Side-chain changes in a minibinder against Caloramator FliT

The binder covers a helical surface of the flagellar protein FliT from Caloramator, where leucines, isoleucines and aromatic residues lie among charged and polar side chains. The binder is a 90-residue miniprotein that initially meets this surface mainly through its first helix.

Target sequence: MDAFDILAQYKNISLEILKALSDDEFDNLDTLLDKRQALIDILNNKNKNQIKKIIEDLNLLELETKIQNLLNEKLQSLRNQLKNFNEKKSAAKAYTNKENLDSIFLNKKF

Starting binder sequence: MREEEREERRRLRRMLRKLLDALYQYPVILAQIYGVDPEIIEEFAAQIRSMVAQVEEEEDDEDDDEEAEEILEYLERRERKFRKLLKKFQ

That helix runs from the target's Phe85, past Leu78, Phe26 and Leu71, to Ile40 and Ile55. All structures and binding outcomes here are computed, and none is measured. Each design is made from, and compared with, the best so far, called the incumbent.

1. D21K/L23F/Y26T, all in helix 1, improves predicted affinity over the starting binder and becomes the incumbent. The binder's Lys21 rests against the target's Leu33, which aspartate only grazed. Phe23 keeps the leucine's contact with target Leu71 and also reaches Asn72 and Leu75, as suits a broader ring. Thr26 lies against target Glu64 and Gln68, as tyrosine did, and adds a hydrogen bond to Glu64. Any of these could help, but they arrive together and the binder shifts, so none can be singled out.

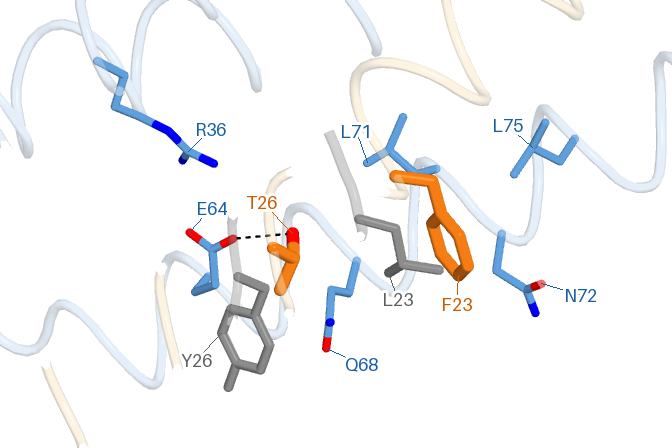
Y26T and L23F near target Glu64, Gln68, Leu71 and Leu75, with old side chains gray, new ones orange and target residues blue. In every panel, a dashed line is a polar contact in that particular model; the text follows the consensus of the predictions, so the two can differ.

2. L30R is predicted to leave the binder about as potent as the incumbent, which stays. In helix 1, Leu30 only brushes the target's Leu61 and Gln68. Arginine lies against target Glu64 without forming a salt bridge, while the binder's Phe23 loses target Leu71. Position 30 appears peripheral enough to accept a charge.

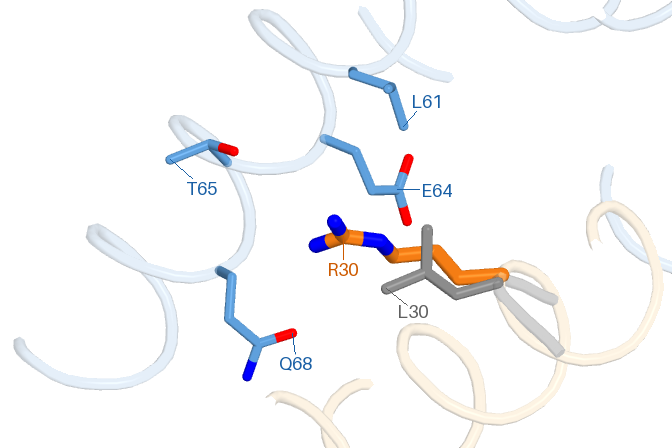
L30R near target Leu61, Glu64 and Gln68.

3. L20I is a probable improvement in predicted binding and is carried forward. Leu20 of helix 1 makes marginal contact with the target's Leu75, and isoleucine makes none that persists. The binder repositions, bringing its Leu72 onto target Leu75 and Leu78 and its Glu73 onto Arg79, while its Thr26 leaves Gln68 and its Tyr34 leaves Ile55. The benefit is presumably indirect, perhaps through the seating of helix 3.

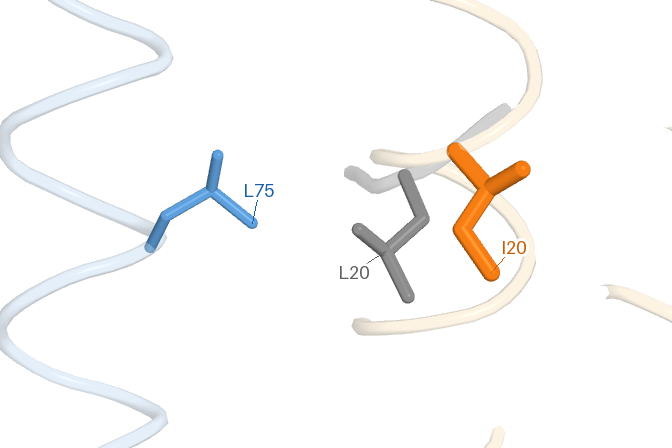
L20I beside target Leu75.

4. E66D is probably a neutral change by prediction and is not kept. Glu66 of helix 3 scarcely reaches the target's Ala91, and the shorter aspartate has no stable partner. The binder moves and its Glu73 leaves target Arg79, at no evident cost.

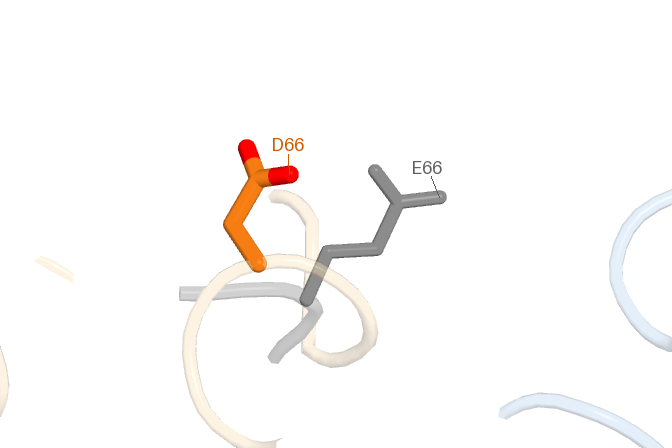
E66D, with the old binder laid onto the new pose and no target residue close enough to draw.

5. All told, L12H is expected to bind more weakly than the incumbent and is dropped. Leu12 of helix 1 lies against the target's Leu78, Gln81, Leu82 and Phe85. Histidine keeps both leucines and hydrogen-bonds to Gln81, but loses Phe85. The binder also shifts, gaining contacts at its Tyr34 and losing some along helix 3. A small, polar ring may be a poor partner for the target's leucines, even with a hydrogen bond in return.

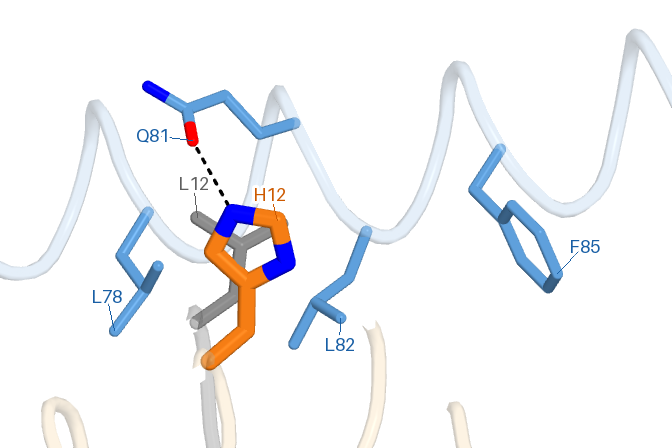
L12H among target Leu78, Gln81, Leu82 and Phe85.

6. With E5Y/Y34L/I71P, the modelled complex seems more loosely bound, and the incumbent stands. In helix 1, Tyr5 meets the target's Phe85 as glutamate did, while Leu34 loses the tyrosine's contact with target Lys52. Binder position 71 has no steady target contact either way, but proline lacks the backbone NH that a helix needs and could distort helix 3. Consistent with this, the binder's neighbouring Leu72 and Glu73 lose target contacts, although no single change is isolated.

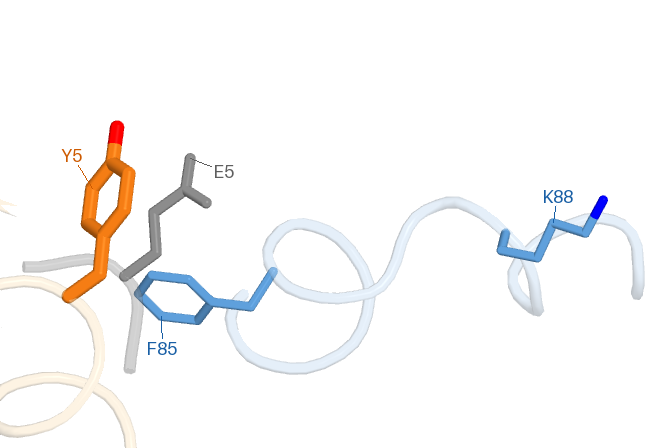
E5Y near target Phe85 and Lys88.

7. In silico, the affinity of Q32M/Y74K/R83L declines relative to the incumbent, and the changes are discarded. Gln32 of helix 1 hydrogen-bonds to the target's Gln37 and Asp41. Methionine keeps the contact with Ile40 and adds Leu43, but gives up those bonds. In helix 3, Lys74 loses the tyrosine's packing on target Phe105, and Leu83 loses the arginine's hydrogen bond to target Asn69. Each change removes an interaction, so the decline may be shared.

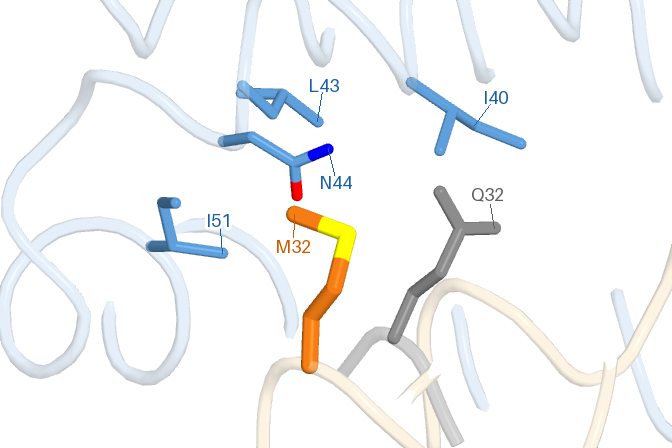
Q32M near target Ile40 and Leu43, with the old binder laid onto the new pose.

8. L12Y/F89Y is predicted to render the binder more potent, and both changes are adopted. Tyr12 keeps the target's Leu78 and Leu82 but loses Gln81 and Phe85. In helix 3, Phe89 grazes target Leu61, whereas Tyr89 has no lasting contact. As the binder resettles, its Met15 and Leu19 gain target Leu78 and its Phe23 backbone hydrogen-bonds to Gln68, though other contacts lapse. This rearrangement may supply the gain, which cannot be assigned to either tyrosine. Histidine at position 12 also lost Phe85, so that loss alone is unlikely to explain design 5.

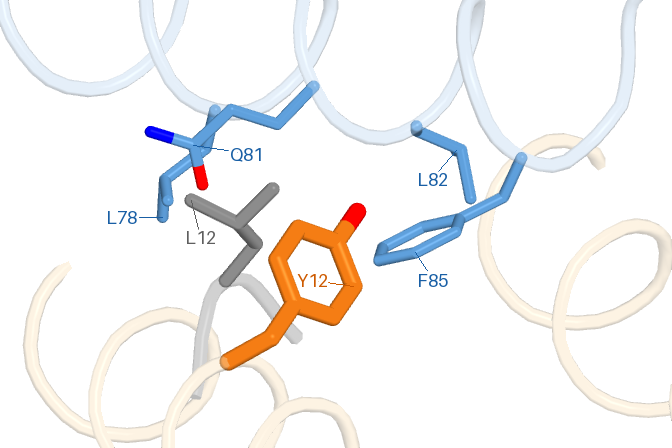
L12Y among target Leu78, Gln81, Leu82 and Phe85.

9. Q25D/E69L is, by prediction, a probable large impairment and is rejected. Gln25 of helix 1 hydrogen-bonds to the target's Arg36 and to the backbone of Leu33. Aspartate still touches Leu33 but makes neither bond, plausibly because it is shorter and cannot donate to a backbone carbonyl. In helix 3, Leu69 replaces a salt bridge to target Arg79 with packing on Arg79 and Lys83. The binder shifts, and its Phe23 and Gln32 also lose hydrogen bonds.

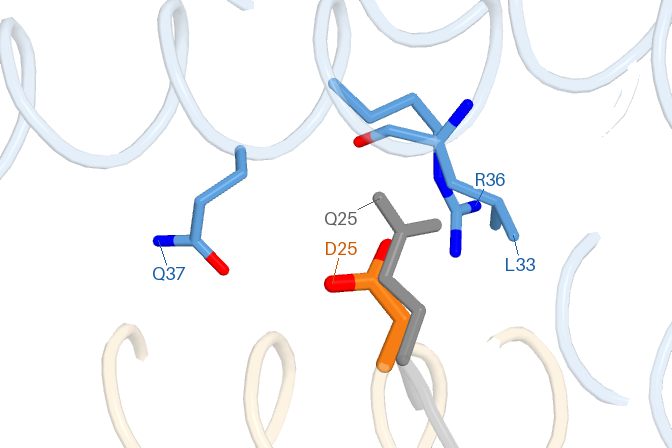
Q25D near target Leu33, Arg36 and Gln37.

10. M15Q probably makes a far worse binder, as modelled, and the incumbent remains. Met15 of helix 1 spans the target's Phe26 and Leu78, while glutamine retains only Phe26. The binder's Glu69 also loses its salt bridge, and its Gln32 the bond to target Asp41. Because the two side chains are similar in length, the likely problem is a polar amide on a hydrophobic patch.

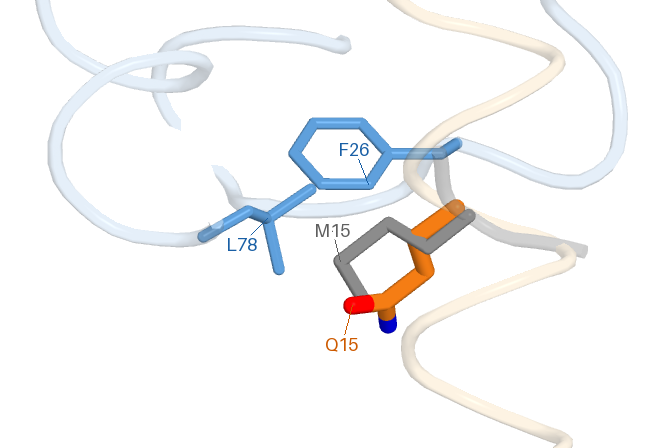
M15Q beside target Phe26 and Leu78.

11. Overall, E69L alone is expected to bind much as the incumbent does, and is not retained. Leucine gives up the salt bridge to the target's Arg79 but packs on Arg79, Leu82 and Lys83, and the binder's Glu76 gains a hydrogen bond to target Gln76. The salt bridge thus seems replaceable, which points to Q25D as the main liability in design 9.

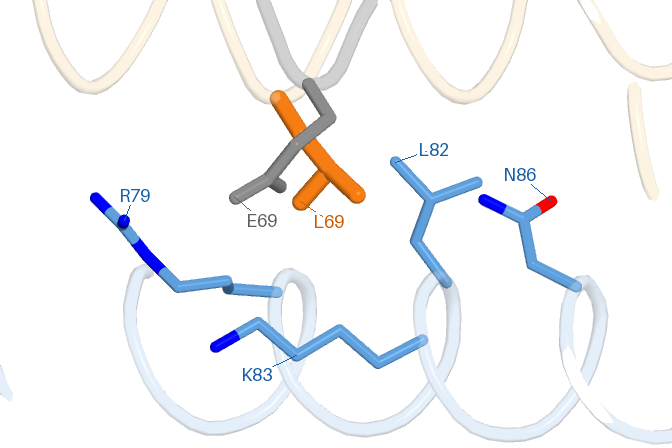
E69L near target Arg79, Leu82 and Lys83.

12. With F23Y, the computed complex seems more tightly bound, and this design becomes the incumbent. Like phenylalanine, Tyr23 packs on the target's Gln68, Leu71, Asn72 and Leu75 and bonds to Gln68 through its backbone. The added hydroxyl shows no new hydrogen bond. Elsewhere the binder's Asp65 moves from target Phe85 to Asn86, and its Tyr12 and Lys18 lose some packing. The contacts do not explain the gain.

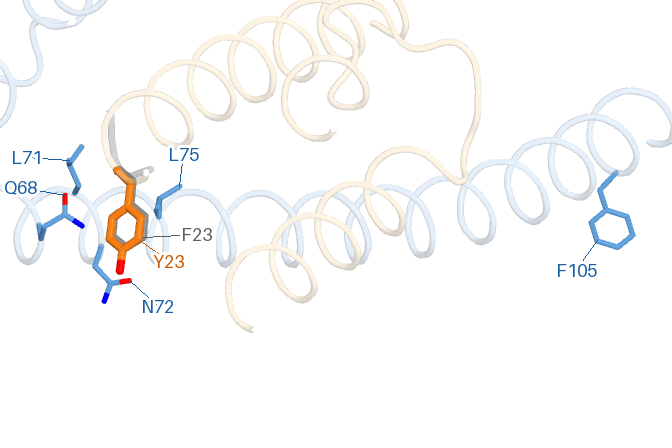
F23Y among target Gln68, Leu71, Asn72 and Leu75.

13. In silico, L19K lowers affinity sharply and is not taken forward. Leu19 of helix 1 sits among the target's Phe26, Lys74, Leu75 and Leu78. Lysine keeps only Leu75 of these and hydrogen-bonds to Gln68, while the binder shifts and its Leu16 loses target Leu78. A charge is probably costly in this largely nonpolar site, especially beside the target's own Lys74.

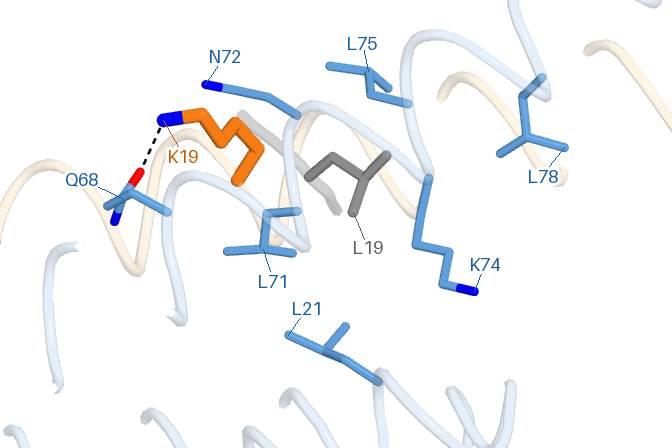
L19K near target Gln68, Lys74, Leu75 and Leu78.

14. R9A is predicted to leave potency about equal, so the incumbent is kept. Arg9, early in helix 1, lies on the target's Phe85 and close to the like-charged Lys89. Alanine preserves the Phe85 contact and removes that proximity, while contacts elsewhere are both gained and lost. The long, charged side chain appears dispensable.

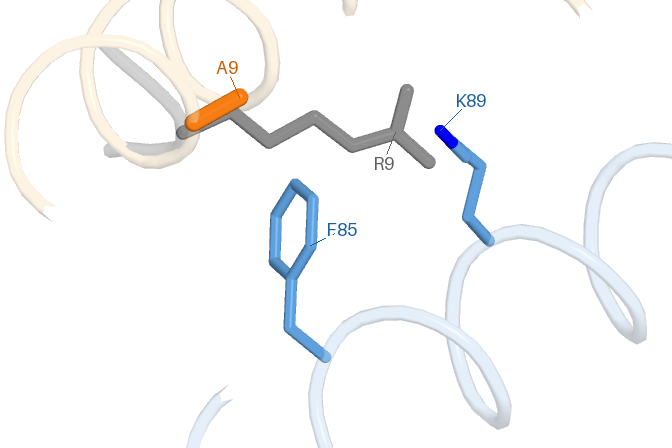
R9A near target Phe85 and Lys89.

15. R9Q is a probable severe impairment in the model and is set aside. Glutamine, like alanine, keeps the target's Phe85 and removes the like-charge pairing, so these local contacts cannot explain the difference. Farther away, the binder's Met15 loses target Leu78 and its Tyr23 loses the backbone bond to Gln68. Those losses may matter, but their cause is unclear.

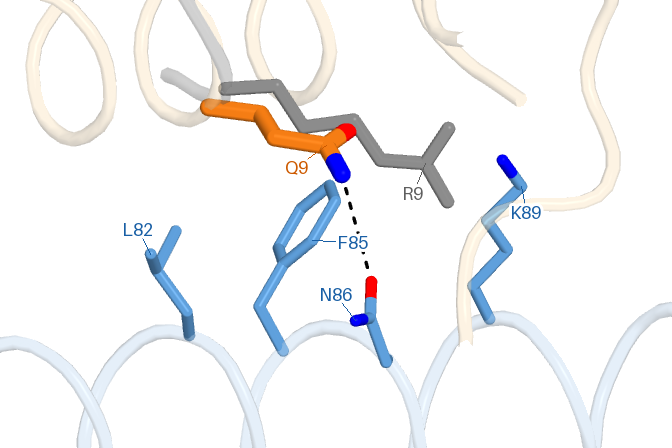
R9Q near target Phe85 and Lys89.

16. A22V/L30T/E62A probably gives a much worse binder by prediction and is not adopted. Ala22 of helix 1 fits against the target's Leu33 and Leu71, and valine also reaches Leu29. The binder shifts and its Tyr23 loses target Gln68 and Asn72, suggesting that the added bulk crowds the site. Thr30 loses only a marginal contact with target Leu61. In a binder loop, Ala62 forfeits the glutamate's salt bridge to target Lys93, along with its packing and backbone bond to Lys89. Crowding and the lost loop contacts are both plausible causes.

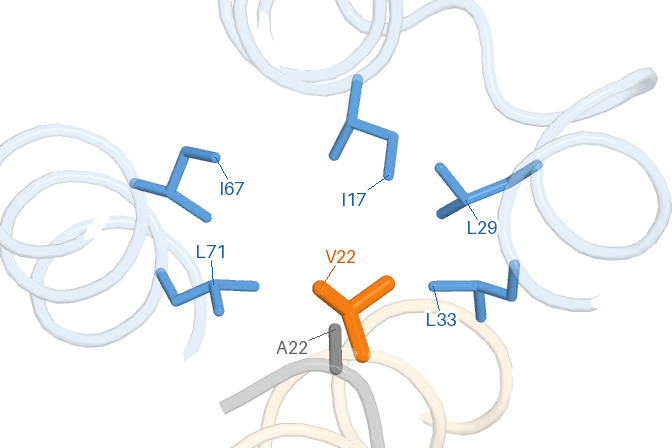
A22V near target Leu29, Leu33 and Leu71.

The best design overall is design 12, which carries L12Y/L20I/D21K/L23Y/Y26T/F89Y. Its modelled interface is confident, and it is predicted to bind far better than the starting binder.

Final binder sequence: MREEEREERRRYRRMLRKLIKAYYQTPVILAQIYGVDPEIIEEFAAQIRSMVAQVEEEEDDEDDDEEAEEILEYLERRERKFRKLLKKYQ

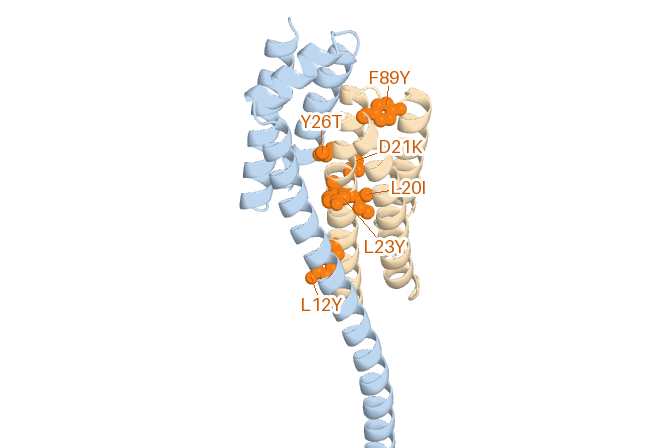
The final complex, with the target pale blue, the binder pale orange and side chains that differ from the start as orange spheres.

The predictions favor a helix that lays hydrophobic side chains, here Met15 and Leu19, on the target's Phe26, Leu75 and Leu78. They favor an aromatic residue at binder position 23, preferably tyrosine, against target Gln68, Leu71, Asn72 and Leu75, and isoleucine over leucine at position 20. The binder's Gln25 appears to supply the reach and hydrogen bonding suited to target Arg36 and the Leu33 backbone. Support for the binder's Tyr12, Thr26, Gln32, small Ala22 and acidic Glu62 is less direct, since it comes from combined changes.

The predictions disfavor glutamine at binder positions 9 and 15, histidine at 12, lysine at 19 and probably aspartate at 25, and proline within helix 3 is suspect. Positions 30, 66 and 69 tolerate the single changes tried. On this surface, a new hydrogen bond does not appear to repay the loss of hydrophobic packing.